The target is a bacterial endonuclease of the Uma2 family. The site combines a stretch of beta sheet, including a strand open to backbone pairing, with the face of a neighbouring helix.

Target sequence: MGNTAAKVATYEDLLQVPDNLVAEIIHGQLHTHPRPAPKHARASSSLGMEVGSPYDKGRGGPGGWWILDEPELHLDANVLVPDLAGWKRERMPELPETAWFELPPDWVCEILSPSTARLDRAEKMPLYAHHGVSHLWLVDPDLKTLEAYELKAGQWLLLVTLDNDKPVSVKPFDEIEFPLSALWA

The starting design is a 70-residue minibinder: NKSEAYIADLKAQLEQNGGNEVIVDFEFIASFDDEDKDDTIEELKKLLEESDGEEKEKVKAILIIFKAMR

Here is the predicted structure of the unmutated complex.
């Protein structure tokens, strides 16, 4: 009679994952997936440019943020790698010396793909909410949509779903406007 | 059942604030089995046909979520 306990994944387990895979630890389980498709990479890069210039660099916008690409987040025992994340500089005046961030971001964006979309919605979004992430965007480059959420009383308030070439001017970055089509090839 | 509970809550939220604010409980949706998700999808399609304006956009978003999480 075998009595097998589920092994809890550790950061050391994550470090053993081959470099060609993206790895995360979610509720003690190691998750891996391939590097994203070109549509995903395009959406992520374009969004970083649209938000980062005004909110990180202060060019055509208020500045006052760190807008980072694929930061590694350590939230308790979870290790998450969102496509984009942002911190208000007043909360994080300097970047950490470590290779990861332990302070939860103020904003997260996940660029959806078929292999990760369920994980993002079912497990990562509740986990971000638990850690007090104030705003979350989901971008789907296949459906060409943007969903924006605000944290309210520990749950996700759906602010808006944008499709077509609608203008994007949505919390926490509502002092700028860019066309949704800027995220697509 | 979970489908009936979700639809009732969604309708209440839409009625209360005209579709301006909808809370999405991803943990609750994730707890649905496939049958409850399918039943909810069918009810959302009916609600979508009855909705307009901002309510319609919110119902459409919820329908996308249920389909994506099935």
């Amino acid at each position: 009679m075998g009595n097998t306990a589920a092994k809890v994944a550790t950061y050391e387990d994550l470090l053993q994952v081959p470099d060609n895979l993206v790895a995360e630890i979610i509720h003690g389980q190691l998750h891996t997936h391939p590097r994203p498709a070109p549509k995903h990479a395009r959406a992520s890069s374009s969004l970083g440019m649209e938000v980062g210039s005004p909110y990180d660099k202060g060019r055509g916008g208020p500045g006052g943020w760190w807008i980072l690409d694929e930061p590694e987040l350590h939230l308790d025992a979870n290790v998450l790698v969102p496509d984009l994340a942002g911190w208000k500089r007043e909360r994080m005046p300097e970047l950490p010396e470590t290779a990861w961030f332990e302070l939860p971001p103020d904003w997260v964006c996940e660029i959806l793909s078929p292999s990760t979309a369920r994980l993002d919605r079912a497990e990562k979004m509740p986990l971000y909410a638990h850690h007090g992430v104030s705003h979350l965007w989901l971008v789907d480059p296949d459906l060409k949509t943007l969903e924006a959420y605000e944290l309210k009383a520990g749950q996700w308030l759906l602010l808006v779903t944008l499709d077509n070439d609608k203008p994007v001017s949505v919390k926490p970055f509502d002092e700028i406007e860019f066309p949704l089509s800027a995220l697509w090839a | 059942n979970k489908s009936e509970a979700y639809i009732a809550d969604l309708k209440a939220q839409l009625e209360q604030n005209g579709g301006n604010e909808v809370i999405v409980d991803f943990e609750f949706i994730a707890s649905f089995d496939d049958e409850d998700k399918d039943d909810t999808i069918e009810e959302l399609k009916k609600l979508l046909e009855e909705s307009d304006g901002e309510e319609k956009e919110k119902v459409k978003a919820i329908l996308i979520i249920f389909k994506a999480m099935r």

Every structure and every effect on binding described here comes from computation, not experiment. Residues numbered up to 70 are the binder's, and those above 100 are the target's.

At the outset, a binder loop runs along the target strand, pairing the backbones of Val22 with Leu158 and Val24 with Trp156. Ile23 lies over Gln155 and Leu157, and Glu21 forms a salt bridge with Lys152. From the binder's second helix, Phe26 reaches among Arg121, Met125, Tyr149 and Trp156. Its fourth helix crosses the sheet, with Lys60 salt-bridged to Asp163, Ala61 against Thr161, and Ala68 and Met69 against Arg121.

Under N20F/F26Y, predicted affinity for the target goes down sharply. Phe20 finds no stable partner. Tyr26 hydrogen-bonds to Arg121 and Tyr149 but gives up the contact that phenylalanine has with Trp156. The new bonds may not repay the cost of burying a hydroxyl, although this step does not separate the two replacements.

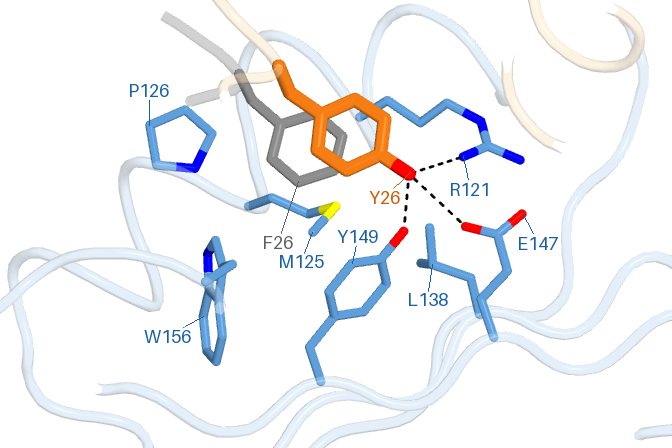
F26Y beside Arg121, Met125, Tyr149 and Trp156, with the old side chain gray, the new one orange and target residues blue. Each close-up shows one of several predicted models, with close polar atoms joined by dashes; the text goes by what most predictions agree on, which may be fewer bonds.

Following V22A/F26L, computed affinity decreases greatly relative to the current lead, still the starting design. Ala22 keeps the backbone bond to Leu158. Leu26 touches Met125 and Pro126 but no longer reaches Arg121, Tyr149 or Trp156, and the salt bridges from Glu21 and Lys60 disappear. Trimming both side chains may change how the binder sits.

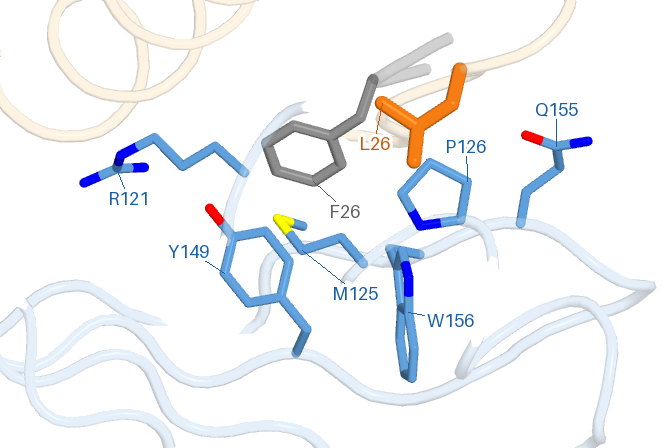
F26L with the target's Arg121, Met125, Pro126, Tyr149 and Trp156.

F26W/A61Y is predicted to yield a much looser binder. Trp26 stays against Arg121 and Met125 and hydrogen-bonds to Tyr149, but loses Trp156. Tyr61 rests on Thr161, as alanine does. Lys60 and Met69 both lose their partners, which suggests that the added bulk displaces the fourth helix.

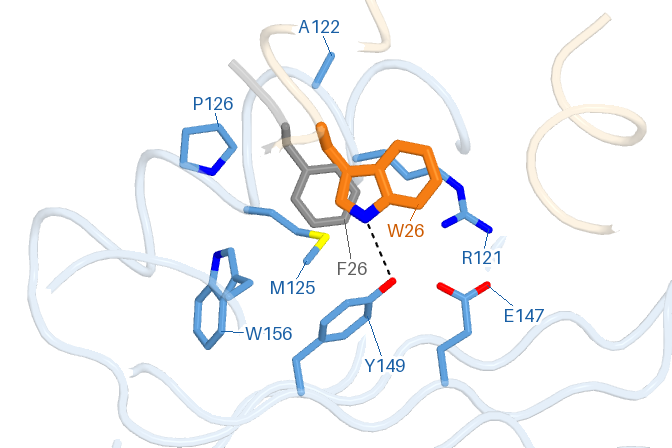
F26W among the target's Arg121, Met125, Tyr149 and Trp156.

Carrying D25N/I62V/I64L/I65H, the design is expected to bind more weakly than the current lead. Asn25 settles against Gln155 and Leu64 against Arg121, while Val62 stays out of contact. His65 hydrogen-bonds to Arg121 and Tyr149, which isoleucine only grazes. However, Phe26 loses Arg121 and Glu21 releases Lys152 and Leu157, so local gains may be outweighed elsewhere.

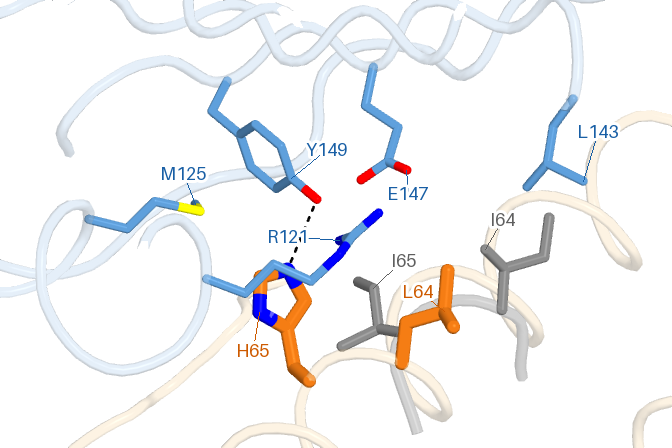
I65H and I64L near the target's Arg121, Leu143, Glu147 and Tyr149.

The I23W/D25S/A30W/M69Q variant is compared with the current lead, and its modelled binding is judged far worse. The original residues include Ile23 on the target strand and Ala30 and Met69 against Ala122. The variant cannot be placed reliably on the target, so there are no new contacts from which to explain the loss.

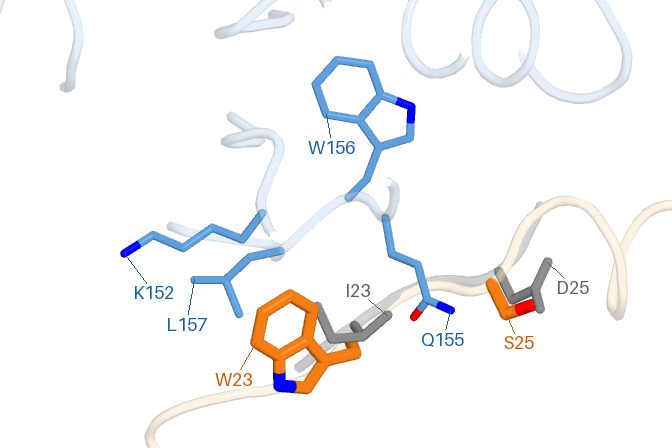
I23W and D25S with the target's Lys152, Gln155, Trp156 and Leu157.

The prediction for I23P/R70G is that it weakens binding severely. Pro23 retains Leu157 but loses Gln155, and Glu21 trades its salt bridge for contact with Leu159. Gly70 merely brushes Arg118, where arginine has no lasting contact. Proline restricts the backbone, which plausibly suits a position between the strand-pairing residues poorly.

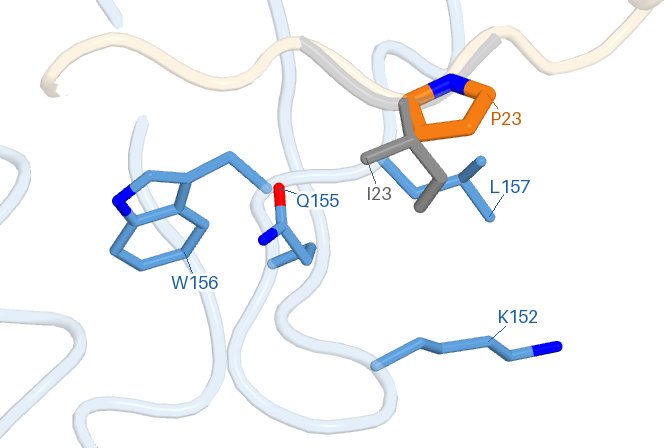
I23P opposite the target's Gln155, Trp156 and Leu157.

Under N20Y/E21A/D25N/E27F, modelled affinity falls a long way. Ala21 still touches Leu157 but cannot form the salt bridge to Lys152. Phe27 has less contact with Pro126 than glutamate does, and Ile23 loses Leu157. Tyr20 and Asn25 remain marginal, so the added aromatic rings apparently offer little in return.

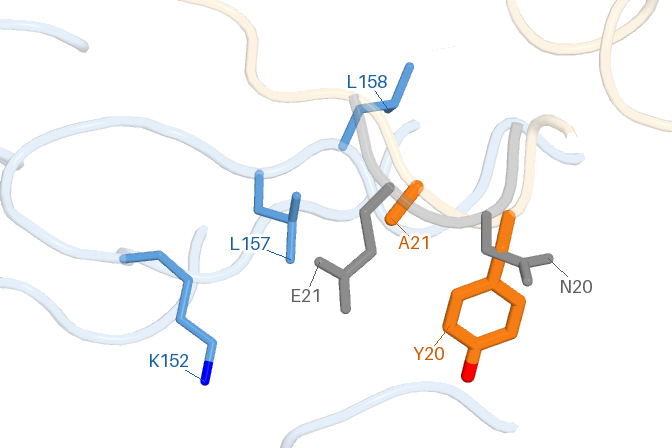
E21A and N20Y near the target's Lys152, Leu157 and Leu158.

Following V22E/K58L, predicted affinity decreases steeply against the current lead. Glu22 preserves the backbone bond to Leu158, but Leu58 hardly reaches that residue, on which the lysine rests. Val24 loses Tyr149 and Glu21 loses its salt bridge. A carboxylate beside Leu158, together with thinner packing around it, could account for the drop.

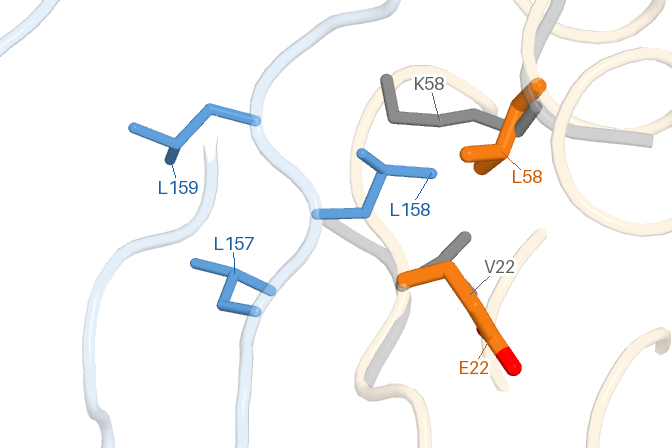
V22E and K58L beside the target's Leu157, Leu158 and Leu159.

N1S/F26I/D36E/A61G yields a binder predicted to be about equivalent to the current lead. Positions 1 and 36 stay clear of the target. Ile26 exchanges the phenylalanine's contacts for Pro126, Gly61 only skims Leu158 and Thr161, and the backbone of Met69 gains a hydrogen bond to Arg118. The contacts do not readily explain why so much lost packing is tolerated. The starting design remains the lead.

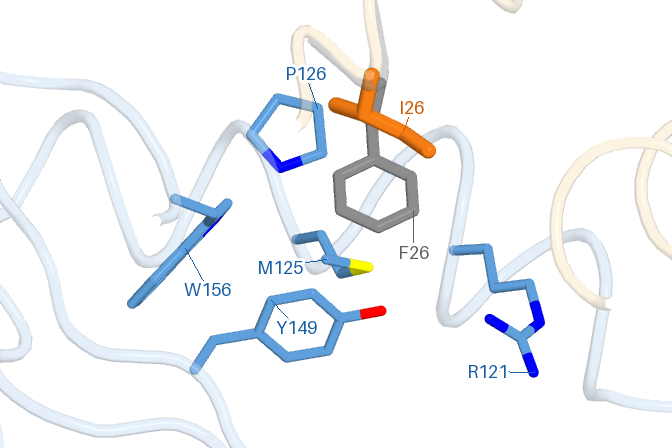
F26I with the target's Arg121, Met125, Pro126, Tyr149 and Trp156.

Carrying I23F/A68E, the design is expected to bind more strongly, and it becomes the current lead. Phe23 keeps Gln155 and Leu157 and extends onto Lys152, although Glu21 loses its salt bridge there. Glu68 stays against Arg121 while approaching the like-charged Asp140, and the Met69 backbone bonds to Arg118. The broader aromatic cover over the strand is a plausible contributor, but the replacements are tested only together here.

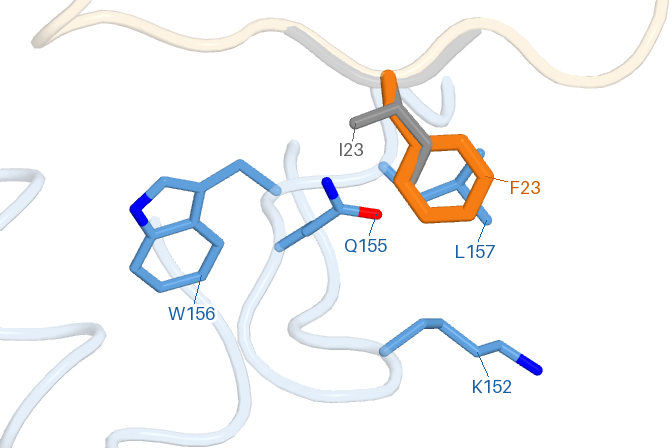
I23F beside the target's Lys152, Gln155, Trp156 and Leu157.

The E57S/A61G variant is set against this new lead, and its predicted binding is judged better. Glu57 has no stable contact in the lead, whereas Ser57 hydrogen-bonds with Thr161, using backbone atoms on both sides. Gly61 adds its own backbone bond to Thr161, which alanine only grazes. Lys60, Ile64 and Glu68 gain packing against Asp163, Thr145 and Leu143, respectively, as though smaller side chains let the helix settle onto the sheet. Both replacements are carried forward.

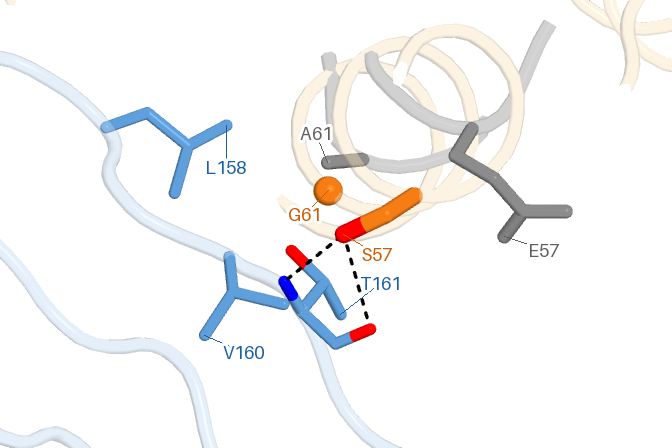
E57S and A61G opposite the target's Leu158, Val160 and Thr161.

My expectation from the model is that F23I/K60N weakens binding. Returning to Ile23 gives up the contact with Lys152, and Asn60 loses both the salt bridge and the packing with Asp163. The backbone bond from Ser57 to Thr161 goes too, as does the contact of Ile64 with Thr145. Either replacement could be responsible.

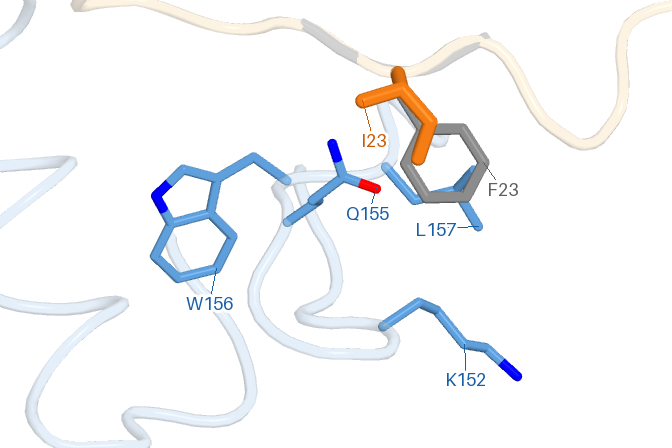
F23I with the target's Lys152, Gln155 and Leu157.

Under V24Y/S57N, computed affinity goes down markedly. Tyr24 keeps its backbone pairing with Trp156 and reaches Met125 and the backbone of Arg121, but Phe26 loses Arg121, suggesting that the rings compete for space. Asn57 touches Thr161 without reproducing serine's hydrogen bonds.

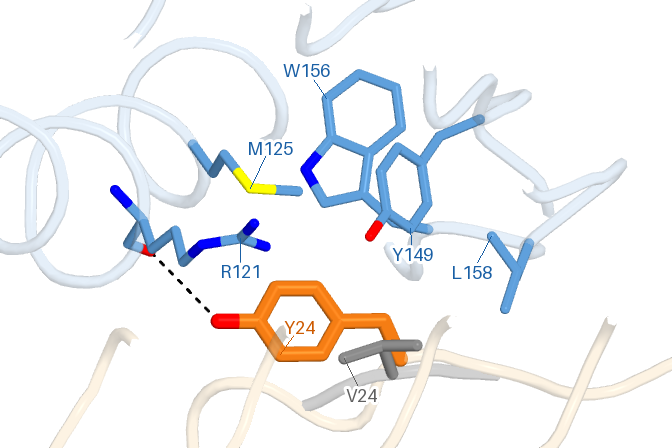
V24Y among the target's Arg121, Met125, Tyr149 and Trp156.

Following F26W/E27M/A30I/I65F, modelled affinity decreases relative to the current lead. Trp26 leaves Arg121, Met125 and Tyr149 and shifts toward Ala129 and Gln155. Phe65 keeps isoleucine's contact with Arg121 and adds Met125. Met27 loses Pro126, and Ile30 remains peripheral. Two enlarged side chains may be more than this pocket comfortably holds.

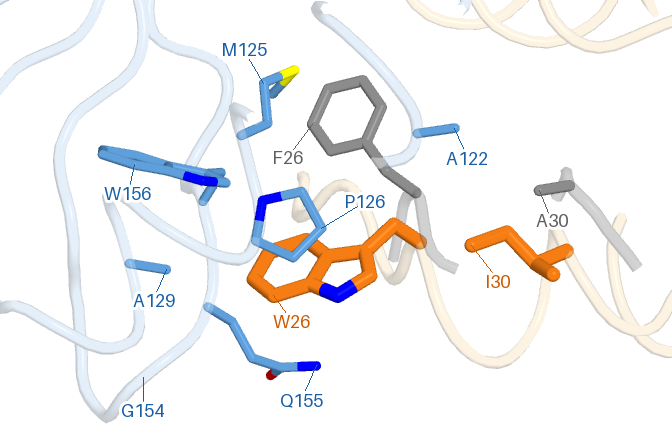
F26W and A30I near the target's Ala122, Pro126, Ala129, Gln155 and Trp156.

S57Y/I62V, applied to the current lead, is predicted to yield a looser binder. Tyr57 forfeits the hydrogen bonds to Thr161 and makes only glancing contact with it and Lys166. Val62, like isoleucine, scarcely meets Leu158. Further along, Ile64 loses Thr145 and Ile65 loses Arg121, consistent with a large residue at 57 holding the helix away.

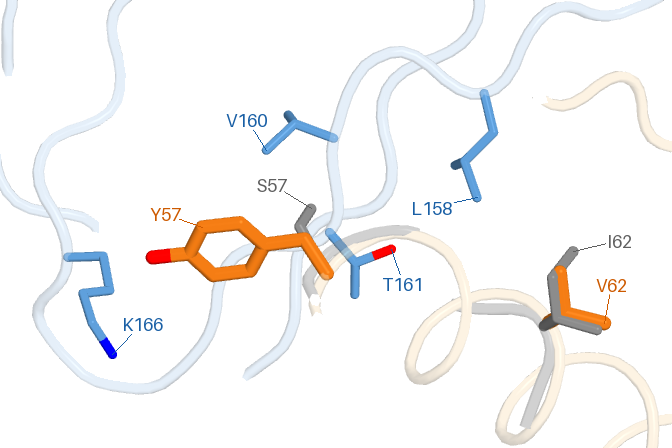
S57Y and I62V beside the target's Leu158, Thr161 and Lys166.

Carrying F26W/E68I, the design is expected to be a far weaker binder than the current lead. Trp26 keeps all of phenylalanine's partners and adds Leu138. Ile68 retains Arg121 and removes the charge near Asp140, but loses Leu143, while Ile65 loses Arg121. These modest changes do not explain so large a fall, though every variant with Trp26 so far has fared poorly.

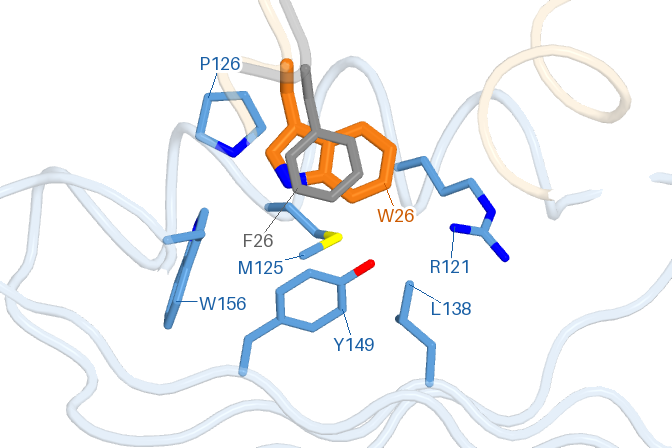
F26W among the target's Arg121, Met125, Leu138, Tyr149 and Trp156.

The F26I/K56Y/K60L/I65N variant is weighed against the current lead, and its computed binding is judged better. Ile26 holds just Arg121 and Met125, while Asn65 turns a simple contact with Arg121 into hydrogen bonds with Arg121, Glu147 and Tyr149. Tyr56 lies against Asp163 and hydrogen-bonds to it, where lysine has no steady partner. Leu60 gives up the salt bridge but covers Thr161 and Asp163. A compact residue at 26 may leave the amide room to satisfy the pocket's polar groups, though no replacement is isolated. All four are carried forward.

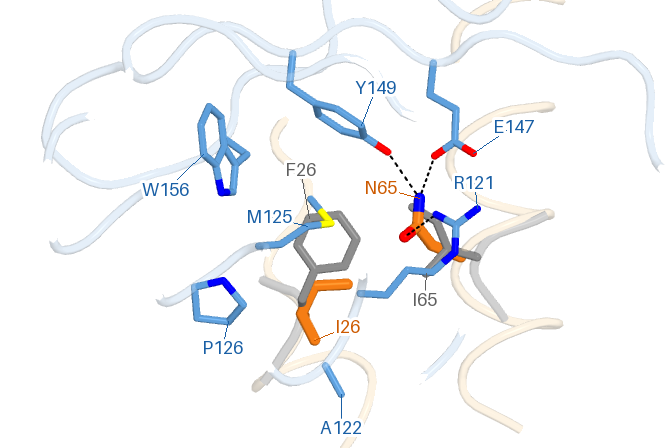
F26I and I65N with the target's Arg121, Met125, Glu147 and Tyr149.

The prediction for Y6F/D36E/I64L/E68A is that it leaves binding essentially unchanged. Positions 6 and 36 make no lasting target contact. Leu64 keeps Thr145 and exchanges Leu143 for Glu147, and Ile26 shifts from Met125 to Pro126. Ala68 touches Arg121 as glutamate does, suggesting that the charge is dispensable. These replacements are not kept.

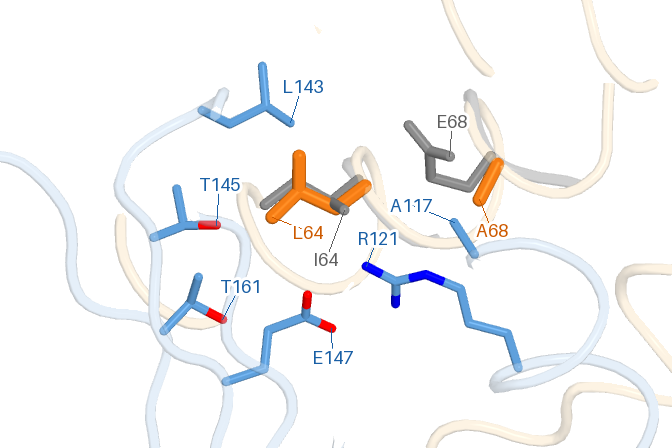
I64L and E68A near the target's Arg121, Leu143, Thr145 and Glu147.

The best design overall carries I23F/F26I/K56Y/E57S/K60L/A61G/I65N/A68E. Its interface is modelled with confidence, and it is predicted to bind far better than the starting design.

Final sequence: NKSEAYIADLKAQLEQNGGNEVFVDIEFIASFDDEDKDDTIEELKKLLEESDGEEYSKVLGILINFKEMR

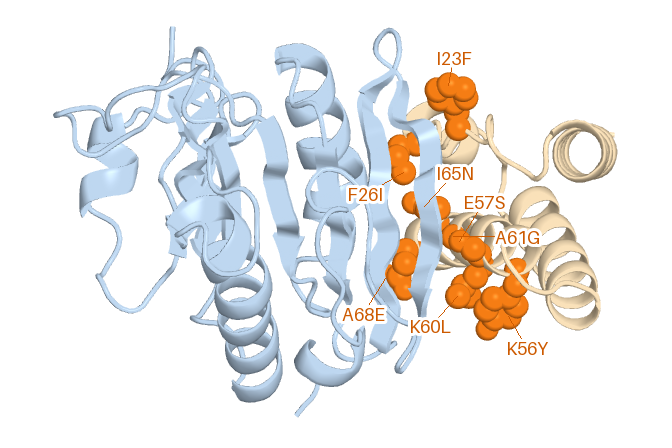
The final complex, with the target pale blue, the binder pale orange and side chains that differ from the start as orange spheres.

For this target, the predictions favor a binder loop that pairs with Leu158 and Trp156 through the backbones of Val22 and Val24, with Phe23 spread over the strand and Lys152. They also favor a helix lying close against the sheet, with small residues, Ser57 and Gly61, hydrogen-bonded to Thr161. Around these, Tyr56 and Leu60 meet Asp163, Lys58 rests on Leu158, an aliphatic residue at 64 covers Thr145, and Met69 reaches Arg118 and Ala122. In the partly polar pocket around Arg121, the preferred combination is a compact hydrophobic Ile26 beside Met125 and a small amide, Asn65, bonded to Arg121, Glu147 and Tyr149. Position 68 appears to accept alanine or glutamate.

The predictions disfavor designs with tryptophan, tyrosine or leucine at 26, tyrosine at 24, 57 or 61, a ring at 65, proline at 23, or glutamate at 22. Each of these appears alongside other replacements, so the individual warnings are inferences. Taken together, the models favor close backbone approach and well-matched hydrogen bonds over filling the pocket with the largest available side chain.